# Minibinder changes against a Bdelloidea Gag protein

The target is a Gag protein from Bdelloidea, possibly a single domain of it.

Target sequence: MNYSSTLNSSSTQIDPALSDLRKAIVGNLIKNPKTFRGGKDDVKKWLEDIEHLLEIAHIPSNTRLDLISYSLRGDALEWYKTNRLSFTTWEIFVSSLKKLSLQIFMKKSH

Starting minibinder: SQQELESLVLAASNYFIGNGQYDEMFDIIRVFLKYAKMSPEVKELLSKKFEKAGKLKEFEKVIRENN

The predicted pose of the binder on its target:
Amino acid sequence: MNYSSTLNSSSTQIDPALSDLRKAIVGNLIKNPKTFRGGKDDVKKWLEDIEHLLEIAHIPSNTRLDLISYSLRGDALEWYKTNRLSFTTWEIFVSSLKKLSLQIFMKKSH
Amino acid sequence: SQQELESLVLAASNYFIGNGQYDEMFDIIRVFLKYAKMSPEVKELLSKKFEKAGKLKEFEKVIRENN
């Protein structure tokens, strides 16, 4: 197998401004992350804001999955750790998190 | 491009200013200013967000110090 073919990078190799700006965003996402423990309204707003940023910054799926663990706390973090291997893509994670948030809401209905 | 850089800065502002993470946002703005001049439209949008947060003077200092 020939790994010398790094062809994927040819379309993005010469924009140091975007590269540095993305690195600054990623670094600051980790530094003092907004946390999520649970709650229907928290997950919707939290996902909308961070997903938009990750998409515009072109952050790859595996990097998103690594980053997001810094924002999870309590039961959400334990759920993430338990299920991490099943999140093969960011979209699977998002779908799974939305399902979890709905399940938590249903259990808290009084 | 200028549009791509500004789109990224605005997306970052929604997240970081919305979370009260102003120092993180200033770090990002300094990196932007290293490579590009901020358009008047984006500068006005960010000024309004920082003014609402009580951080307008700090934002103006970042702009002044980094052109």
């Amino acid at each position: 197998m020939n790994y010398s073919s790094t062809l994927n990078s040819s379309s993005t190799q010469i924009d140091p401004a975007l590269s540095d700006l993305r690195k600054a965003i990623v670094g600051n996402l980790i530094k003092n992350p907004k946390t999520f423990r649970g709650g229907k309204d928290d997950v919707k707003k939290w996902l909308e804001d961070i997903e938009h940023l990750l998409e515009i910054a072109h952050i790859p799926s595996n990097t998103r999955l690594d980053l997001i663990s810094y924002s999870l706390r309590g039961d959400a973090l334990e759920w993430y750790k338990t299920n991490r291997l099943s999140f093969t893509t960011w979209e699977i994670f998002v779908s799974s998190l939305k399902k979890l948030s709905l399940q938590i809401f249903m259990k808290k209905s009084h | 491009s200028q549009q791509e850089l500004e789109s990224l800065v605005l997306a970052a502002s929604n997240y970081f200013i919305g979370n009260g993470q102003y120092d993180e946002m200033f770090d990002i703005i300094r990196v932007f200013l290293k490579y590009a001049k901020m358009s008047p439209e984006v500068k006005e949008l960010l000024s309004k967000k920082f003014e609402k947060a009580g951080k307008l003077k700090e934002f103006e200092k970042v702009i002044r110090e980094n052109n």

All structures and binding outcomes here are computed, and none has been measured in the lab.

## Step 1: D27E, I28F, K34R

With D27E, I28F and K34R in the binder's second helix, predicted binding is essentially unchanged. Phe28 keeps isoleucine's contacts with target Ala24 and Ile25 and also reaches Leu21, but Glu27 loses the salt bridge that aspartate makes with target Lys31. Binder position 34 only grazes target Asp20 either way. Gains and losses may cancel, and the starting design remains the running best.

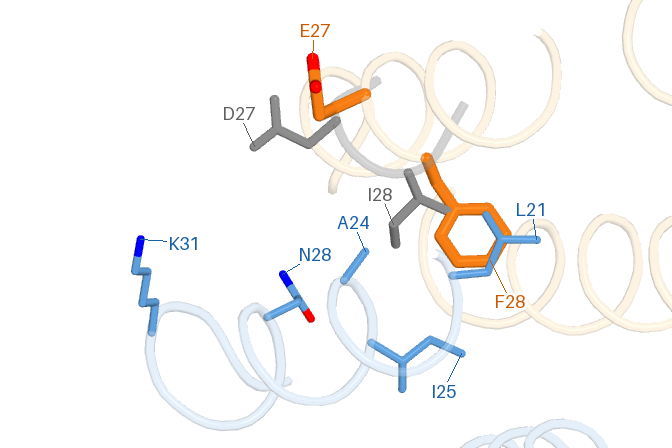
I28F and D27E near target Leu21, Ala24, Ile25 and Lys31, with old side chains gray, new ones orange and target residues blue. Dashes in these pictures mark polar contacts in a single prediction; the description keeps to bonds found in a majority of the models.

## Step 2: L5A, E44S

L5A with E44S comes out ahead in the prediction and becomes the running best. In the first helix, Leu5 rests against target Ala17 and Leu18, whereas alanine only brushes Leu18 and Leu21. Position 44, in the third helix, has no lasting target contact. Binder Glu24 now meets target Asn32, and binder Phe32 meets target Leu21, so the smaller residue at position 5 may let the helices settle differently.

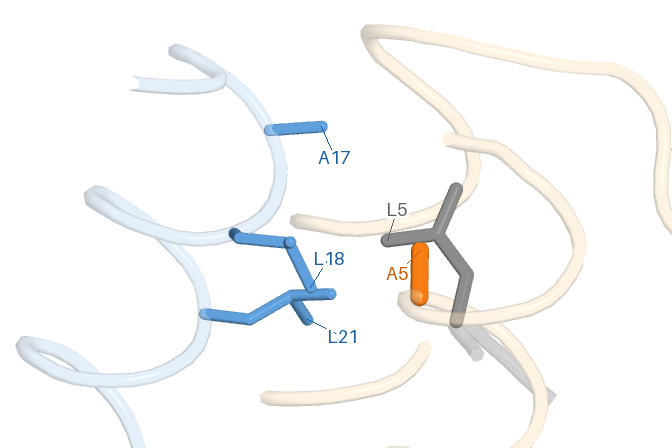
L5A beside target Ala17, Leu18 and Leu21.

## Step 3: N19D, I28V, V31I

Predicted binding is reduced by N19D, I28V and V31I, which are dropped. Binder Ile28 lies against target Ala24 and Ile25, while the shorter valine only skims the surface. Binder Ile31 adds contact with target Ala24, and Asp19 stays against target Lys34 without forming a salt bridge. Looser nonpolar packing at position 28 is a plausible cost.

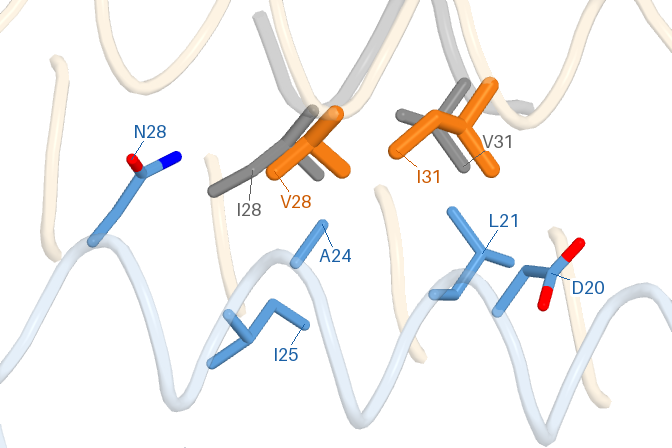
V31I and I28V with target Asp20, Leu21, Ala24, Ile25 and Asn28.

## Step 4: E4R, A12E, F16M

E4R, A12E and F16M together are predicted to be severely damaging and are not kept. The binder cannot be placed reliably, so the new contacts are unknown. In the running best, Glu4 touches target Leu18 near the like-charged Asp15, Ala12 sits against target Ile25, and Phe16 covers target Asn28 and Leu29. Replacing alanine with a longer, charged side chain beside an isoleucine could be costly, as could losing the ring.

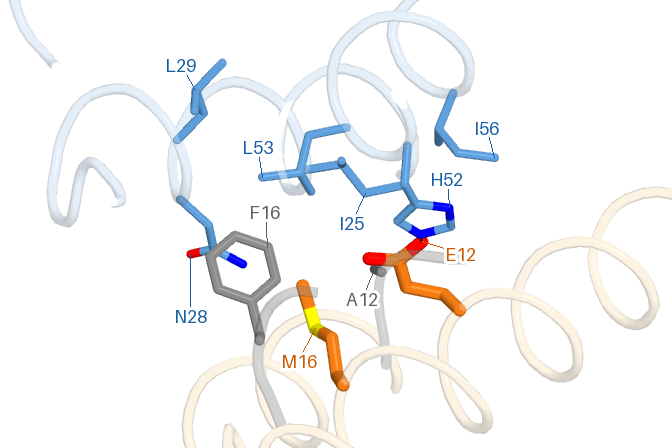
A12E and F16M among target Ile25, Asn28, Leu29 and Leu53.

## Step 5: E4I, A5S, A12Q

The design with E4I, A5S and A12Q is expected to be a much weaker binder and is discarded. Again no reliable bound arrangement emerges. Glutamine is uncharged, so if binder position 12 is responsible both times, the difficulty may be size or polarity beside target Ile25. Both steps also remove binder Glu4 from beside target Leu18, which leaves the cause open.

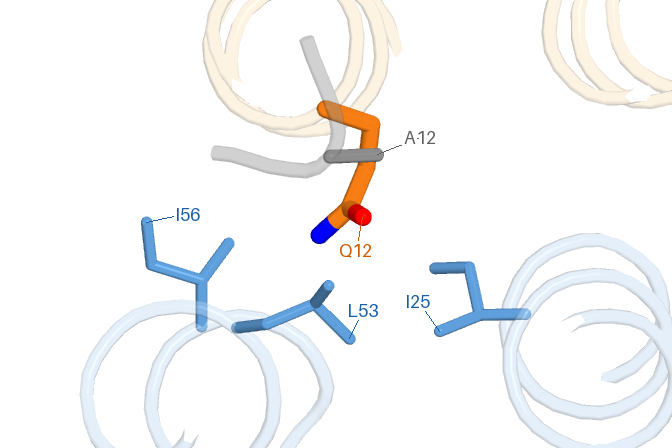
A12Q near target Ile25, Leu53 and Ile56.

## Step 6: L8D, A11Y

L8D and A11Y fall far behind in the prediction, and the running best stands. Binder Leu8 fills a nonpolar patch formed by target Leu21, Ile25, Ile56 and Ala57. Aspartate retains only Ile56 of these and forms a salt bridge with target Arg22, probably a poor exchange for buried hydrocarbon. Binder Tyr11 touches target His52 and Ile56, giving up alanine's contact with Leu53.

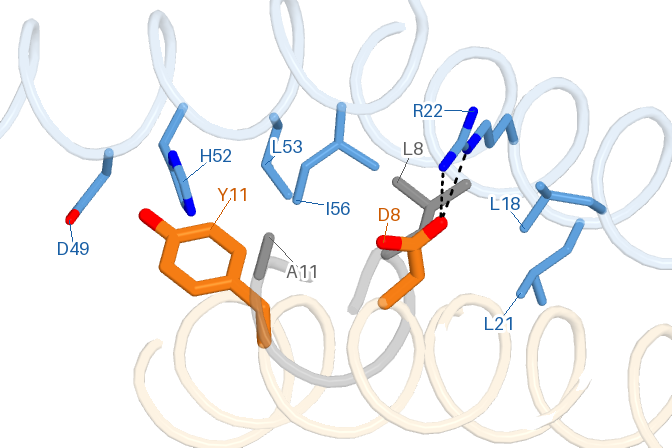
L8D and A11Y with target Leu21, Arg22, His52, Leu53 and Ile56.

## Step 7: S7T, M38P

S7T plus M38P is predicted to be advantageous, and both are carried forward. The contacts do not explain the gain. Binder position 7 just brushes target Ile56 as either serine or threonine, and position 38 makes no lasting target contact. Proline might stiffen the loop it sits in.

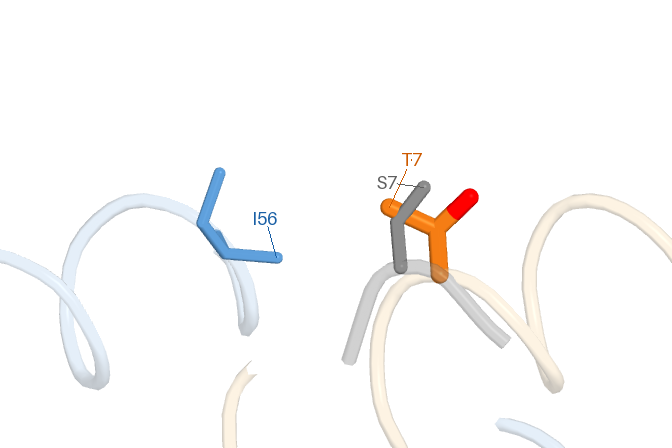
S7T next to target Ile56.

## Step 8: A5L, T7S

A5L and T7S restore two starting residues, and predicted binding is reduced. Binder Leu5 regains its hold on target Ala17 and Leu18, while binder Glu24 loses its packing against target Asn32. Position 7 still only grazes target Ile56. Since binder Ser44 and Pro38 are still present, Ala5, Thr7 or both appear to contribute, and both stay in the running best.

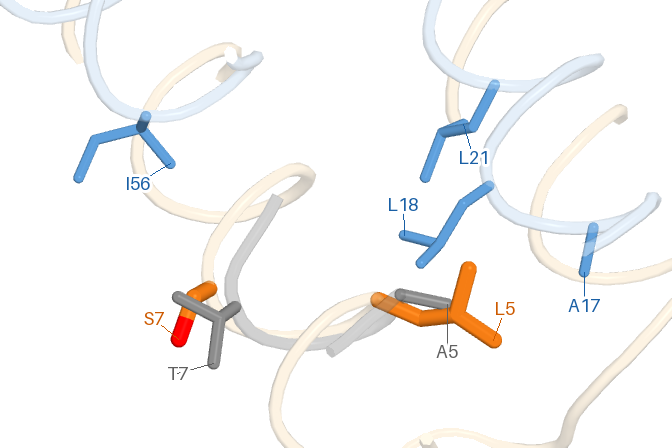
A5L and T7S near target Ala17, Leu18, Leu21 and Ile56.

## Step 9: Y15M, F32M

Y15M with F32M is predicted to be strongly damaging, so neither is retained. Binder Met15 reaches the same target residues as tyrosine: Leu29, Asp49, Ile50 and Leu53. Binder Met32 scarcely meets target Leu21, which phenylalanine lies against. Flexible chains may fill these sites less well than broad, rigid rings.

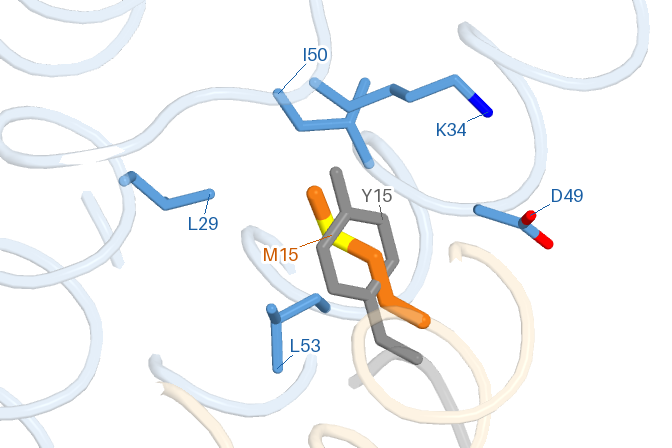
Y15M among target Leu29, Asp49, Ile50 and Leu53.

## Step 10: Y15H, F16W, I28V

The combination of Y15H, F16W and I28V comes out behind in the prediction and is set aside. Histidine, smaller and more polar than tyrosine, keeps target Ile50 and Leu53 but loses Leu29 and Asp49. Binder Trp16 extends phenylalanine's coverage to target Ile25 and Leu53, while binder Val28 again makes only slight contact. New hydrogen bonds to target Asn28 apparently do not make up the difference.

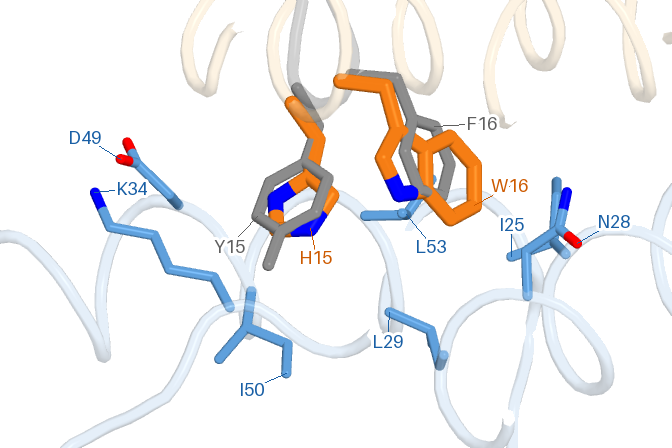
Y15H and F16W with target Ile25, Asn28, Leu29, Asp49, Ile50 and Leu53.

## Step 11: E24Q, Y35H

With E24Q and Y35H, the design is expected to be a weaker binder and does not replace the running best. Binder Glu24 hydrogen-bonds to target Asn32, whereas glutamine touches only Asn28. Binder His35 keeps tyrosine's hydrogen bond to target Asp20 and its contacts with Pro16 and Ala17, but no longer lies against Asp20. Either loss could matter.

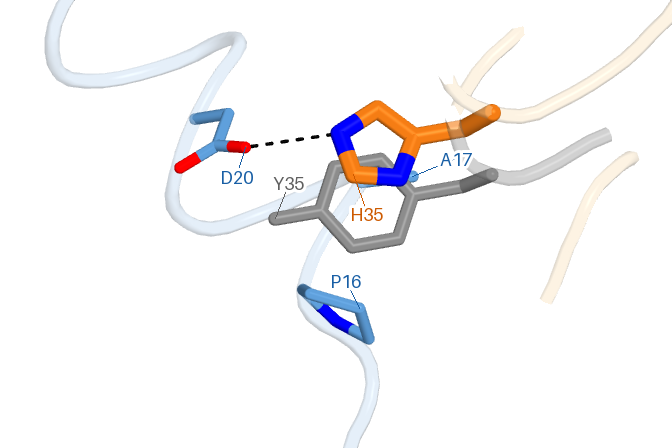
Y35H beside target Pro16, Ala17 and Asp20.

## Step 12: Y15M, Y35K

Predicted binding is greatly reduced by Y15M and Y35K, and both are dropped. Binder Met15 again preserves tyrosine's neighbors. Binder Lys35 forms a salt bridge with target Asp20 and still touches Ala17, but loses Pro16. Charge pairing does not rescue this design, which suggests that one or both rings matter for their shape.

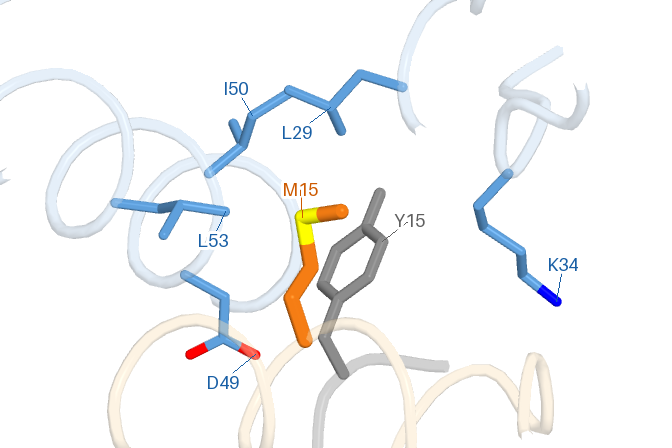
Y15M with target Leu29, Lys34, Asp49, Ile50 and Leu53.

## Step 13: M25I, R30K, K49L

Predicted binding is improved by M25I, R30K and K49L, giving a new running best. Binder positions 25 and 30 lie in the second helix and 49 in the third, and none has lasting contact with the target before or after. The contacts offer no explanation, though better packing within the binder is possible.

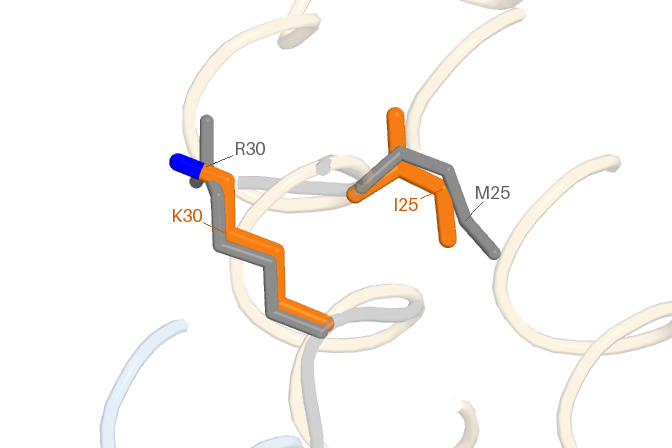
M25I and R30K, with no target residue close enough to be drawn.

## Step 14: Y15R, Y35T

Y15R and Y35T come out far behind in the prediction and are not adopted. Binder Arg15 forms a salt bridge with target Asp49 but gives up Leu29, Ile50 and Leu53. Binder Thr35 keeps only target Ala17, losing Pro16 and the hydrogen bond to Asp20. The added ion pair seems unable to repay so much lost packing.

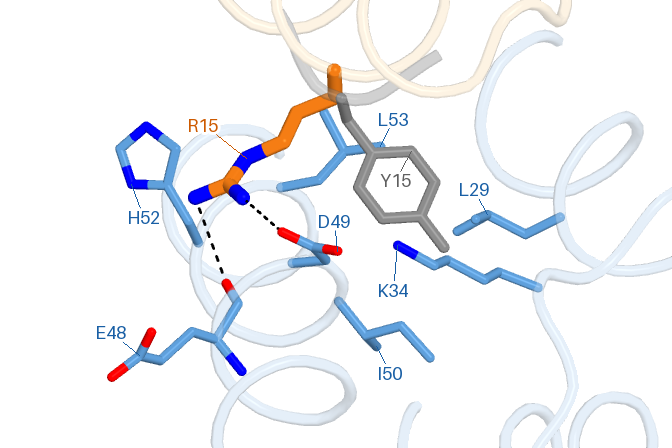
Y15R near target Leu29, Asp49, Ile50 and Leu53.

## Step 15: E4D, Y15H

E4D with Y15H is expected to give a far weaker binder, leaving the running best in place. Binder Asp4 still touches target Leu18 and is no longer close to the like-charged Asp15. Binder His15 hydrogen-bonds to the backbone of target Asp49 and contacts Ile50 and Leu53, but again misses Leu29. The drop is larger than in step 10, where Trp16 may have compensated, although the accompanying changes differ.

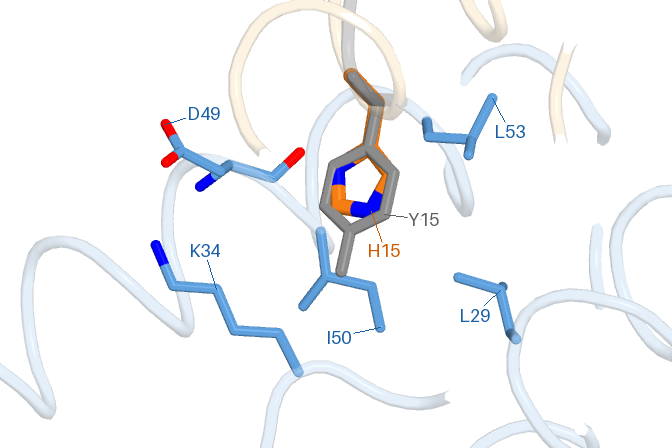
Y15H beside target Leu29, Asp49, Ile50 and Leu53.

## Step 16: E4K, V9Y, Y15L

E4K, V9Y and Y15L are predicted to be highly damaging and are discarded. No dependable placement is found, so the new contacts are unknown. Tyrosine may be too bulky where binder Val9 meets target Leu21, and leucine removes the ring at binder position 15. Lysine might be expected to suit target Asp15, but the three changes cannot be separated.

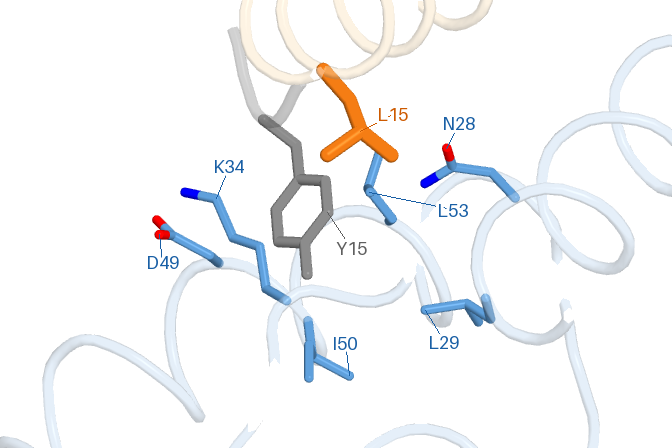
Y15L with target Asn28, Leu29, Asp49, Ile50 and Leu53.

## The resulting design

The overall best is the step 13 design, carrying L5A, S7T, M25I, R30K, M38P, E44S and K49L. Its interface is confidently modelled, and it is expected to be a much stronger binder than the start.

Final sequence: SQQEAETLVLAASNYFIGNGQYDEIFDIIKVFLKYAKPSPEVKSLLSKLFEKAGKLKEFEKVIRENN

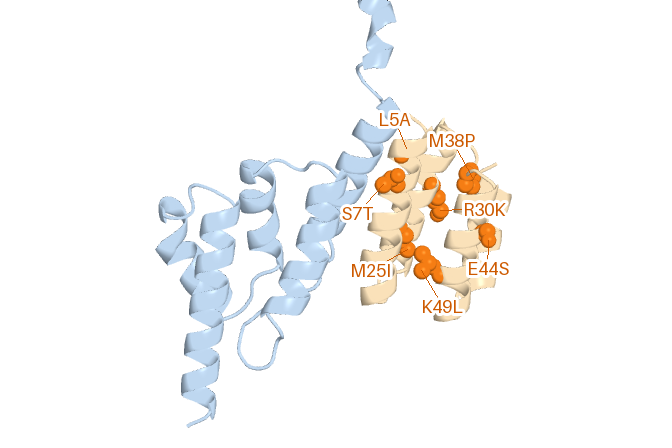
The whole final complex, with the target pale blue, the binder pale orange and side chains that differ from the start as orange spheres.

## What the target wants

The predictions favor a largely nonpolar face on the binder's first two helices. Binder Leu8 covers the patch around target Leu21, Ile25 and Ile56, with small alanines at positions 11 and 12 and Ile28 alongside. Phenylalanine at binder position 28 is tolerated in one combination, while both designs with valine there fall behind.

Aromatic rings are favored at binder position 15, against target Leu29, Asp49, Ile50 and Leu53, and at position 35, against target Pro16, Ala17 and Asp20. Every design replacing either tyrosine does worse in the prediction, though always with other changes present. Binder Phe16 and Phe32 add packing, and binder Gln21 and Glu24 hydrogen-bond to target Asn32.

The predictions argue against trading nonpolar packing for salt bridges at binder positions 8, 15 and 35, and against long polar side chains at position 12. No design replacing binder Glu4 comes out ahead, despite its like-charged neighbor. The predicted gains come from keeping the central contacts while changing residues at the edge of the interface or away from it.